# Mutating a nanobody against a bacterial FeoA family protein

The starting design is a 122-residue nanobody (VHH) that sits on its target, a bacterial FeoA family protein, mainly through CDR3. Both chains are numbered sequentially, without an antibody numbering scheme. Every complex here is a computer model, so structures and binding outcomes alike are predictions rather than measurements.

Target: MAELKLDDLRTGEKGKIVKILGNGSFRIRLMELGFVPGAEVKVVRYAPLKDPVEYEIKGYHITLRHEEAAQILVKKLD

Starting nanobody: EVQLQASGGGLVQAGGSLRLSCAASGSGYRVASGAWYRQSPGKERELVAKSVGGRITYADSVKGRFTISNDAAKNTVDLQMNSLKPEDTAVYYCNAVLAPRDPRLHFLVNVWGQGTQVTVSS

The predicted pose of the binder on its target:
Amino acid sequence: MAELKLDDLRTGEKGKIVKILGNGSFRIRLMELGFVPGAEVKVVRYAPLKDPVEYEIKGYHITLRHEEAAQILVKKLD
Amino acid sequence: EVQLQASGGGLVQAGGSLRLSCAASGSGYRVASGAWYRQSPGKERELVAKSVGGRITYADSVKGRFTISNDAAKNTVDLQMNSLKPEDTAVYYCNAVLAPRDPRLHFLVNVWGQGTQVTVSS
């Protein structure tokens, strides 16, 4: 199973969270929102200019820019 | 954890008023935009009012009777409903876009509250 960055996933694809890179407040806040190892995340849609991207996790949606999503490692789910 | 808690529903006579309130929990977030929707039995959920950056939109059926507002101090999205009619009977749902209070963070969270029943008797 190859690890990918979350921003490598396309609309409708799902991933299982492996970890969040870095040690800043971004990591802490996303972990509080449920971005923890094993959690499932789904790509809902790309904005018209392909940035930012809307994701679904834990029943709610979060909008991340590519540079933010690139800090999240996932394993792609089929 | 982030949640929206809706309150203020209930039973009221036609011509009466109710105020719905939707409070965002989680000390690290502020309401950036908010909306109220409603759903009657057998009908699709419809937009009632939304407030985005001071731009306010109302459904035609509620114009002049309902007022949406944000309260930054309480971190709520409120809906004042006046001159209520039986056709306003529905489950009302709030929706908000929350922004981190930390100015270094730029992600946005879209959250729905639980429904609150509004019943208007004739």
């Amino acid at each position: 199973m190859a690890e990918l960055k979350l921003d490598d996933l396309r609309t409708g694809e799902k991933g299982k969270i492996v970890k969040i890179l870095g040690n800043g407040s971004f990591r802490i806040r996303l972990m509080e929102l449920g971005f923890v190892p094993g959690a499932e995340v789904k790509v809902v849609r790309y904005a018209p200019l392909k940035d930012p991207v809307e994701y679904e996790i834990k029943g709610y949606h979060i909008t991340l820019r590519h540079e933010e999503a690139a800090q999240i490692l996932v394993k792609k789910l089929d | 954890e982030v949640q929206l808690q809706a309150s203020g529903g209930g039973l009221v006579q036609a011509g009466g008023s109710l105020r719905l309130s939707c409070a965002a929990s989680g000390s690290g977030y502020r309401v950036a935009s908010g909306a109220w929707y409603r759903q009657s039995p057998g009908k699709e959920r419809e937009l009632v009012a939304k407030s985005v950056g001071g731009r306010i939109t109302y459904a035609d059926s509620v114009k002049g009777r309902f007022t949406i507002s944000n309260d930054a101090a309480k971190n709520t999205v409120d809906l004042q409903m006046n001159s209520l009619k039986p056709e306003d009977t529905a489950v009302y749902y709030c929706n908000a876009v929350l922004a981190p209070r930390d100015p270094r963070l730029h992600f946005l969270v879209n959250v729905w509250g639980q429904g609150t029943q509004v019943t208007v008797s004739s």

CDR3 pairs with a target strand through backbone hydrogen bonds, binder Leu108 to target Thr63 and binder Asn110 to target His61. Between them, binder Val109 rests on target Tyr60. Binder Phe107 lies among the target's helical Phe26, Arg29, Leu30 and Leu33 and its strand residues Ile62 and Leu64. Nearby, binder Leu105 covers target Ser25 and Phe26, while binder Asp102 hydrogen-bonds to that serine.

Each mutant is built on and compared with the best design so far, which I call the working design.

## p.Asn110Ser

Under p.Asn110Ser, predicted binding is better. Serine keeps the backbone bond to target His61, and the differences appear elsewhere. The binder's Val2 backbone bonds to target Tyr60, its Val111 packs against the same tyrosine, and its Tyr29 bonds to the backbone of target Arg29, although its Phe107 leaves target Leu33. The smaller side chain may let the nanobody settle more closely. This mutant becomes the working design.

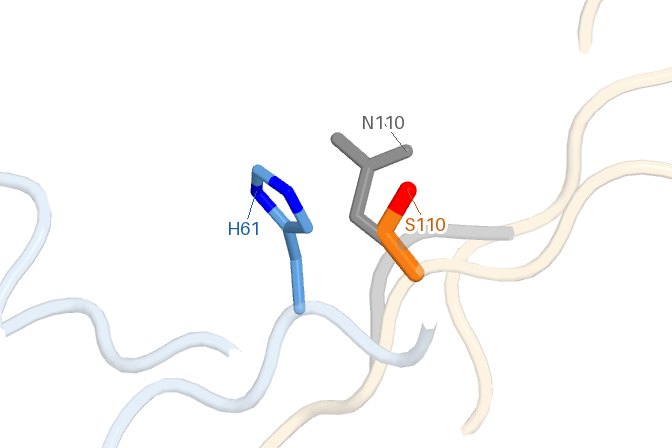
The p.Asn110Ser site beside target His61, with the old side chain gray, the new one orange and the target blue. Here and below, any dashes link polar atoms that lie close in one sampled model; the text counts only contacts that most of the models share.

## p.Tyr29Trp and p.Val109Ala

The modeled interaction benefits from p.Tyr29Trp with p.Val109Ala. In CDR1, tryptophan still lies against target Arg29, adds Leu33, and trades the bond to the Arg29 backbone for one to Glu32. Binder Ala109 keeps target Leu33 but gives up Tyr60, and binder Pro100 now meets target Arg29. This pair alone cannot show which mutation helps. Both are carried forward.

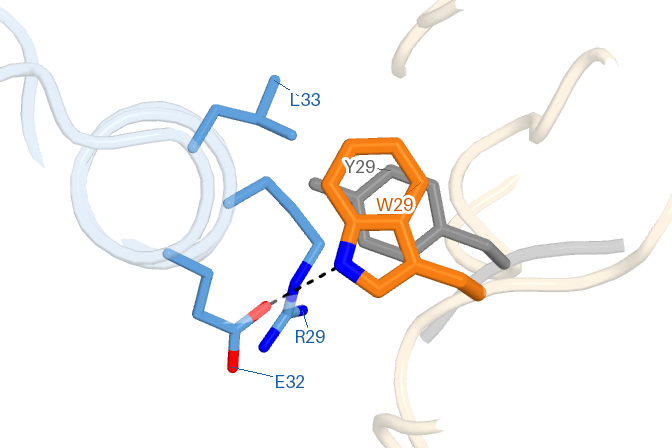
The p.Tyr29Trp site with target Arg29, Glu32 and Leu33.

## p.Asp102Gln and p.Ala109Tyr

Once p.Asp102Gln and p.Ala109Tyr are made, the predicted interaction is badly undermined. Binder Asp102 only grazes target Ser25 in the working design, whereas glutamine packs against it and bonds to target Arg29. Binder Tyr109 adds target Tyr60, and binder His106 reaches target Arg65 and Glu68. However, binder Val2 loses its bond to Tyr60 and Val111 loses its packing there, so the new contacts may come at the cost of overall fit.

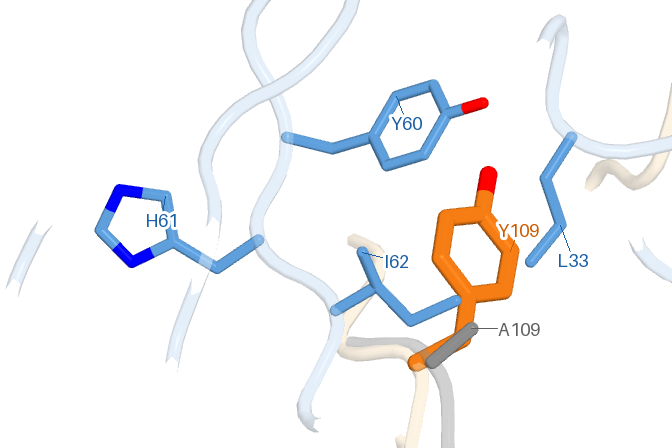
The p.Ala109Tyr site with target Leu33, Tyr60, His61 and Ile62.

## p.Phe107Asn

Swap in p.Phe107Asn and the nanobody is expected to be a much weaker binder. The phenylalanine touches target Phe26, Arg29, Leu30, Leu64 and Glu68, and with asparagine no reliable complex emerges. A short polar amide is probably a poor filler for this largely hydrophobic pocket.

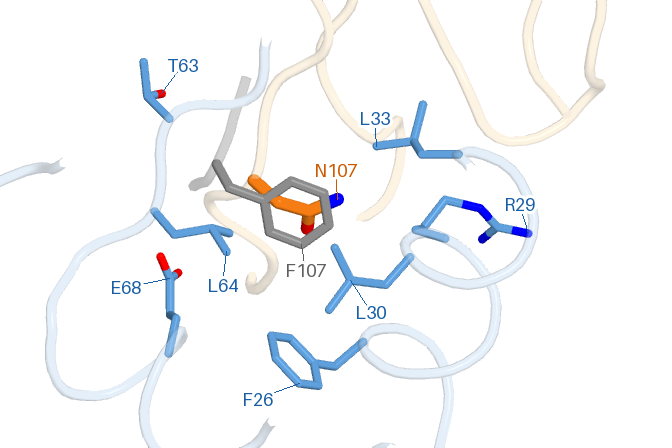
The p.Phe107Asn mutant overlaid on the working design's pose, near target Phe26, Arg29, Leu30 and Leu64.

## p.Ala109Tyr

With p.Ala109Tyr alone, computed affinity decreases relative to the working design. The ring again adds target Tyr60 to Leu33, and binder His106 again reaches target Arg65 and Glu68, but binder Val2 loses its bond to Tyr60. Bulk here seems to disturb the seating. The drop is smaller than with p.Asp102Gln included, suggesting that glutamine carries its own cost.

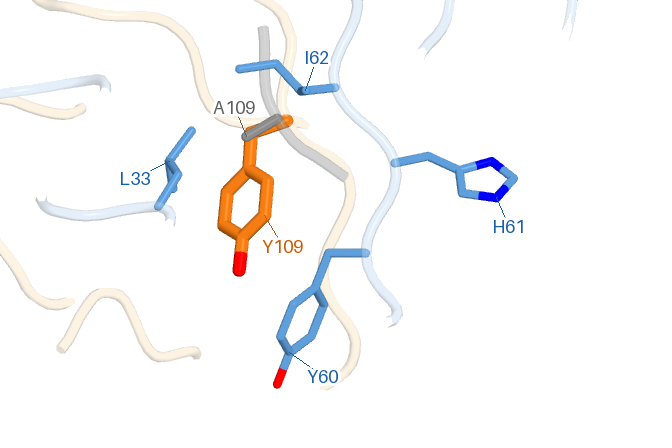
The p.Ala109Tyr mutation among target Leu33, Tyr60, His61 and Ile62.

## p.Ala109Asp

The binder with p.Ala109Asp is predicted to fall far below the working design. Alanine sets a methyl group against target Leu33, while the aspartate mutant cannot be placed with confidence. Burying a charge against leucine likely costs too much in lost hydration.

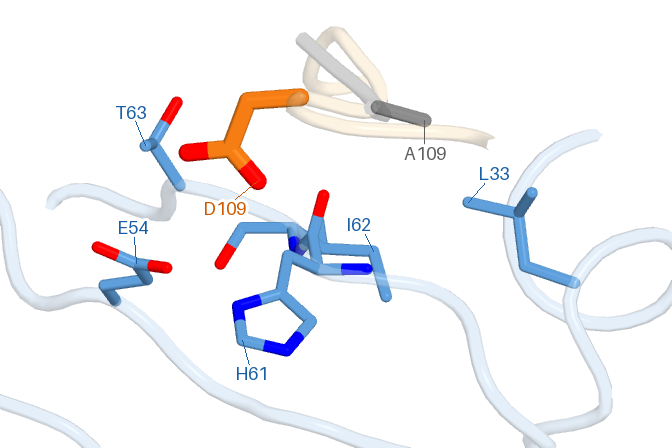
The p.Ala109Asp mutant overlaid on the working design's pose, near target Leu33, Glu54 and Ile62.

## p.Leu105Gly

Under p.Leu105Gly, modeled binding is much worse. Leucine's cover over target Ser25 and Phe26 is removed, and no dependable pose remains. Lost hydrophobic packing and a floppier CDR3 could both contribute.

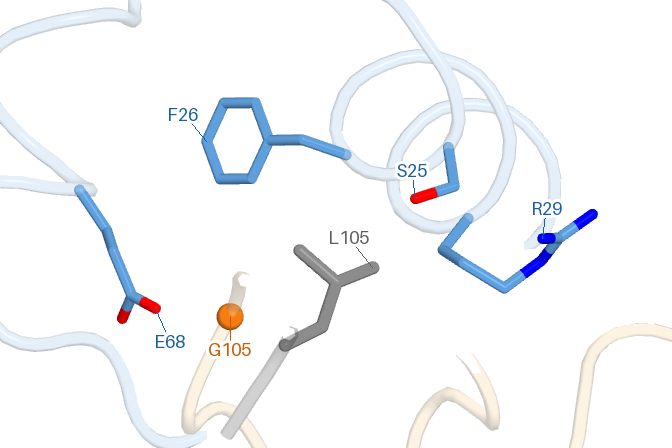
The p.Leu105Gly site with target Ser25, Phe26, Arg29 and Glu68.

## p.Ser110Leu

The predicted interaction suffers with p.Ser110Leu. The backbone bond to target His61 survives, and binder His106 even gains contact with target Arg65, so the contacts do not explain the drop. Since serine also beats asparagine, this position may simply prefer a small side chain.

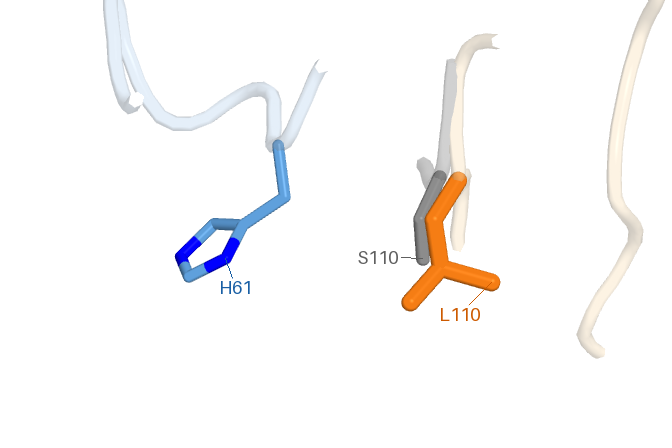
The p.Ser110Leu site next to target His61.

## p.Asp102Tyr

Once p.Asp102Tyr is made, the computed interaction is severely weakened. Tyrosine packs on target Ser25 more fully than aspartate does, while binder Val2 slips off target Leu33. These modest changes hardly account for the loss. Aspartate may help shape the loop, or its charge may complement target Arg29.

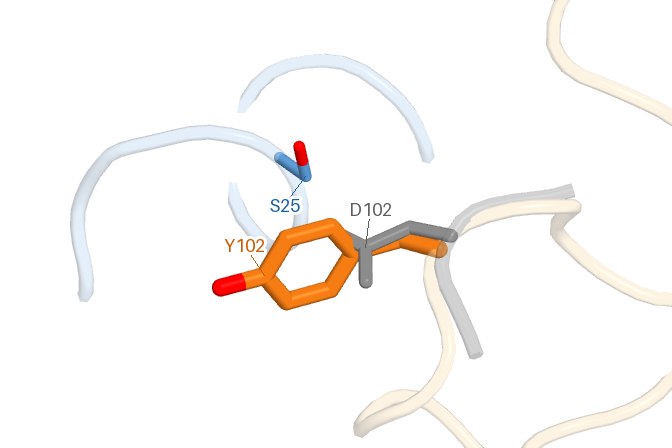
The p.Asp102Tyr site next to target Ser25.

## p.Trp29Tyr

Swap in p.Trp29Tyr and predicted binding stays about level with the working design. Tyrosine covers target Arg29 and Leu33 too, bonding to the Arg29 backbone instead of Glu32. Binder Pro100 leaves Arg29, while binder Leu105, His106 and Phe107 pick up contacts. Either ring appears adequate, which points to p.Val109Ala as the main source of the earlier paired gain. Tryptophan stays.

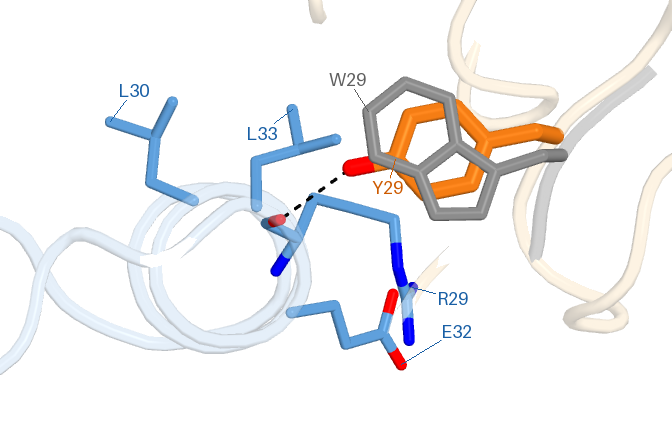
The p.Trp29Tyr site with target Arg29, Leu30, Glu32 and Leu33.

## p.Ser110Ile and p.Val111Ala

With p.Ser110Ile and p.Val111Ala, expected affinity drops steeply. Binder Ile110 keeps the backbone bond to target His61, and Ala111 still touches target Tyr60, leaving no obvious explanation in the contacts. Extra bulk at 110, thinner packing at 111, or both could be responsible.

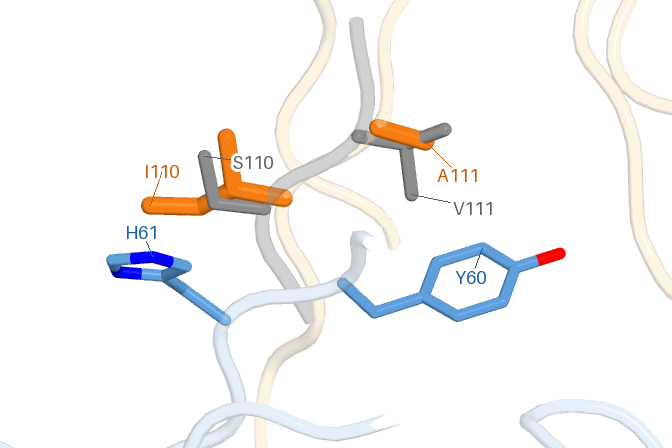
The p.Ser110Ile and p.Val111Ala sites with target Tyr60 and His61.

## p.Trp29Asp

The binder with p.Trp29Asp greatly underperforms the working design in the prediction. Aspartate forms a salt bridge with target Arg29 but gives up the ring's packing on Arg29 and Leu33 and its bond to Glu32. Binder Val2, Pro100 and Phe107 also lose contacts, despite some gains at His106 and Phe107. An exposed ion pair apparently cannot replace an aromatic face here.

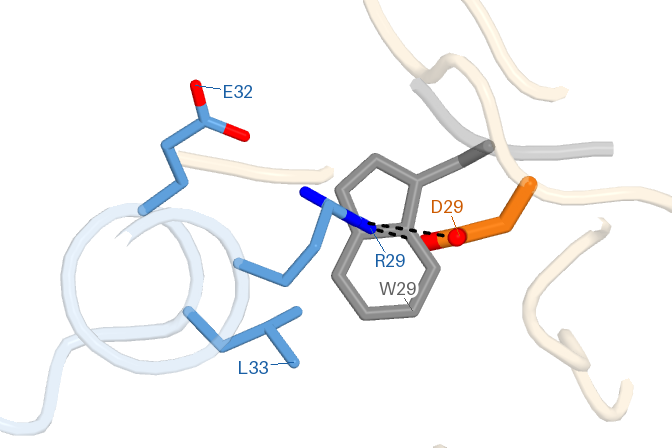
The p.Trp29Asp site with target Arg29, Glu32 and Leu33.

## p.Ala109Ser and p.Val111Trp

Under p.Ala109Ser with p.Val111Trp, predicted binding is far worse. The original residues pack on target Leu33 and Tyr60 respectively, and the mutant has no trustworthy pose. A hydroxyl against leucine or an oversized ring against tyrosine could be the cause, but the pair does not separate them.

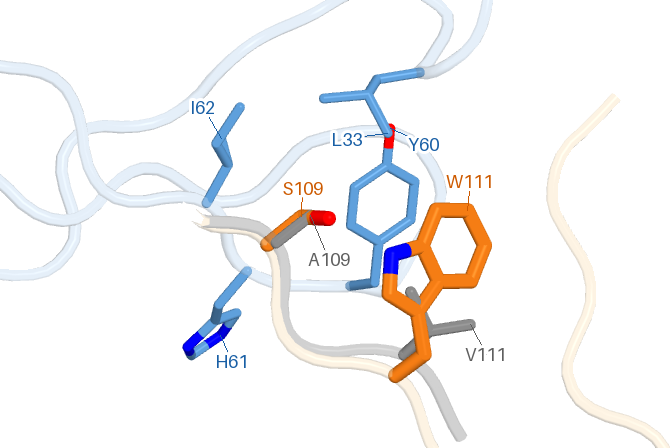
The p.Ala109Ser and p.Val111Trp sites with target Leu33, Tyr60, His61 and Ile62.

## p.Leu108Thr and p.Val111Tyr

The modeled interaction suffers with p.Leu108Thr and p.Val111Tyr. Binder Thr108 keeps the backbone bond to target Thr63, while Tyr111 spreads from target Tyr60 onto Leu33. Binder Leu105 and His106 gain contacts, but Val2 loses both Leu33 and Tyr60. The new ring may crowd out the nanobody's N-terminus, though threonine could share the blame.

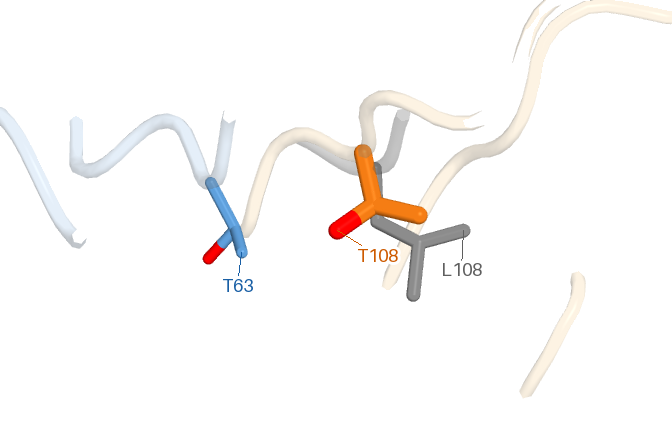
The p.Leu108Thr site next to target Thr63.

## p.Phe107Glu and p.Leu108Gly

Once p.Phe107Glu and p.Leu108Gly are made, the predicted interaction is weakened. The nanobody adopts a different pose, with its Glu107 backbone bonding to target Ala2 and its Gly108 backbone to target Lys19. Their former pocket and strand contacts are gone, plausibly because a charge suits the pocket poorly and glycine loosens the strand.

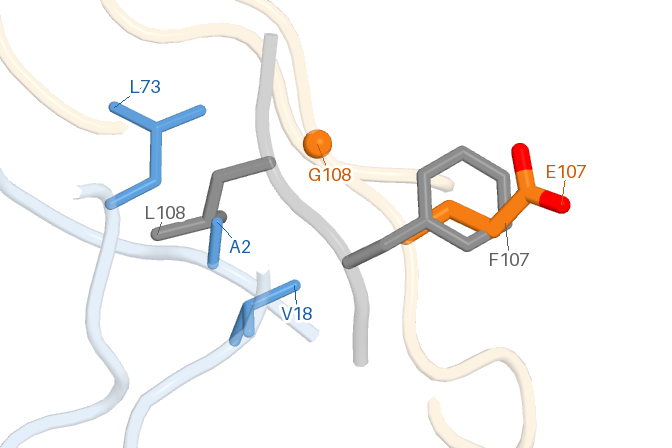
The p.Phe107Glu and p.Leu108Gly sites near target Ala2, Val18 and Leu73, with the old binder overlaid on the new pose.

## p.Leu108Tyr

Swap in p.Leu108Tyr and the nanobody is predicted to be a stronger binder. Tyrosine keeps the backbone bond to target Thr63 and also packs against that residue. Aromatic residues sit comfortably in strands, and this ring seems to add contact without disturbing the pairing. This mutant becomes the working design.

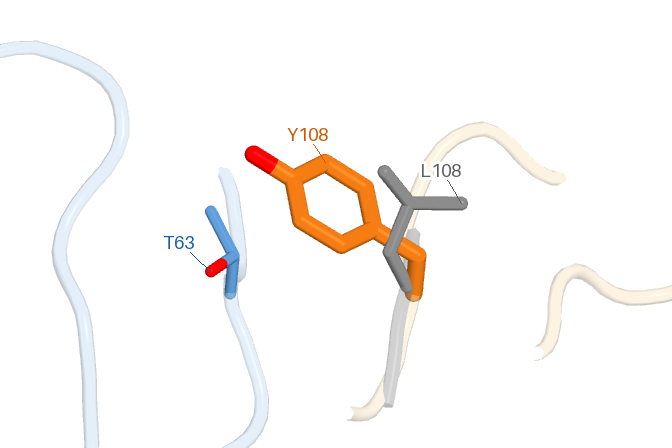
The p.Leu108Tyr site next to target Thr63.

## p.Phe107Leu and p.Ser110Gly

With p.Phe107Leu and p.Ser110Gly, computed affinity decreases. Binder Leu107 keeps target Phe26, Leu30 and Leu64 but misses Arg29 and Glu68. Binder Gly110 still bonds to target His61, while Tyr108 loses its packing on target Thr63. An underfilled pocket and a more flexible strand are both plausible causes.

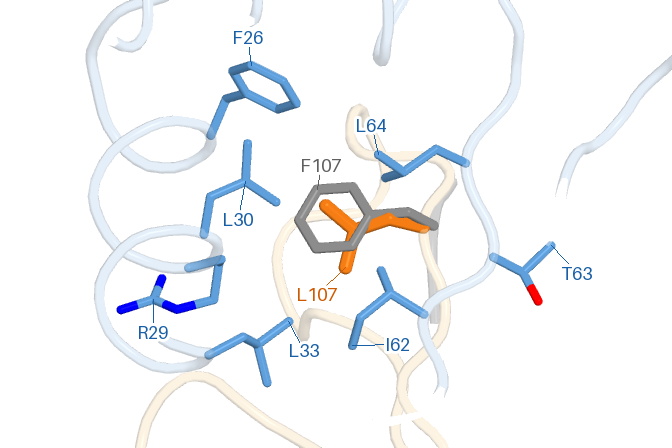
The p.Phe107Leu site with target Phe26, Arg29, Leu30 and Leu64.

## p.Asp102Tyr and p.Ala109Glu

The binder with p.Asp102Tyr and p.Ala109Glu is expected to lag far behind the working design. There, binder Asp102 packs on and bonds to target Ser25, and Ala109 touches target Leu33. The mutant yields no convincing complex, consistent with the separate losses from tyrosine at 102 and an acid at 109.

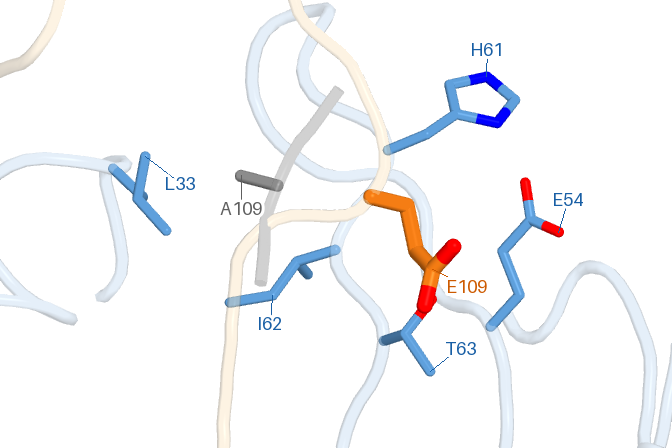
The p.Ala109Glu site overlaid on the working design's pose, near target Leu33, Glu54 and Ile62.

## What this target wants from a binder

The best design carries p.Tyr29Trp, p.Leu108Tyr, p.Val109Ala and p.Asn110Ser. It is predicted to bind far better than the start, with moderate confidence in the modeled interface.

Final nanobody: EVQLQASGGGLVQAGGSLRLSCAASGSGWRVASGAWYRQSPGKERELVAKSVGGRITYADSVKGRFTISNDAAKNTVDLQMNSLKPEDTAVYYCNAVLAPRDPRLHFYASVWGQGTQVTVSS

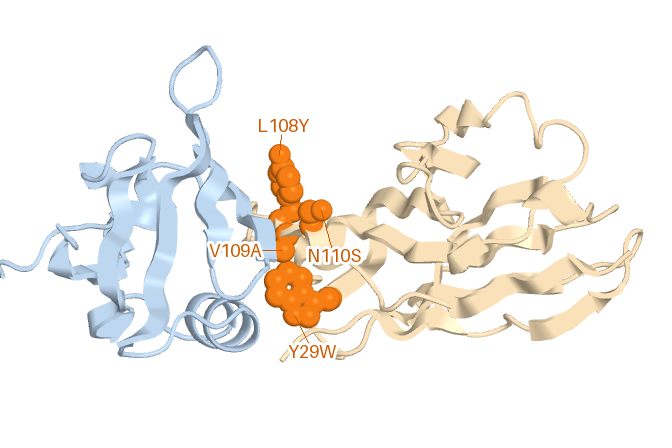
The whole final complex, with the target pale blue, the binder pale orange and side chains that differ from the start as orange spheres.

The predictions favor a CDR3 that pairs its backbone with target His61 and Thr63 while covering the adjacent hydrophobic patch. Binder Phe107 fills the pocket around target Phe26, Leu30 and Leu64, supported by binder Leu105 on Ser25 and Phe26. Along the paired strand, the models prefer tyrosine at binder 108, small nonpolar alanine at 109 and small polar serine at 110. Valine at 111 looks worth keeping against target Tyr60, though it is only ever changed in pairs.

Around the edges, they favor aspartate at binder 102 beside target Ser25, and tryptophan or tyrosine at binder 29 over target Arg29 and Leu33. Binder Val2 is also worth watching, since several mutants with weaker predicted binding loosen its hold on target Tyr60 or Leu33.

The predictions argue against a polar residue at binder 107, glycine at 105, charge or bulk at 109, large hydrophobic groups at 110, tyrosine at 102 and an acid at 29. An added hydrogen bond or salt bridge does little in these models when it comes at the expense of the existing fit.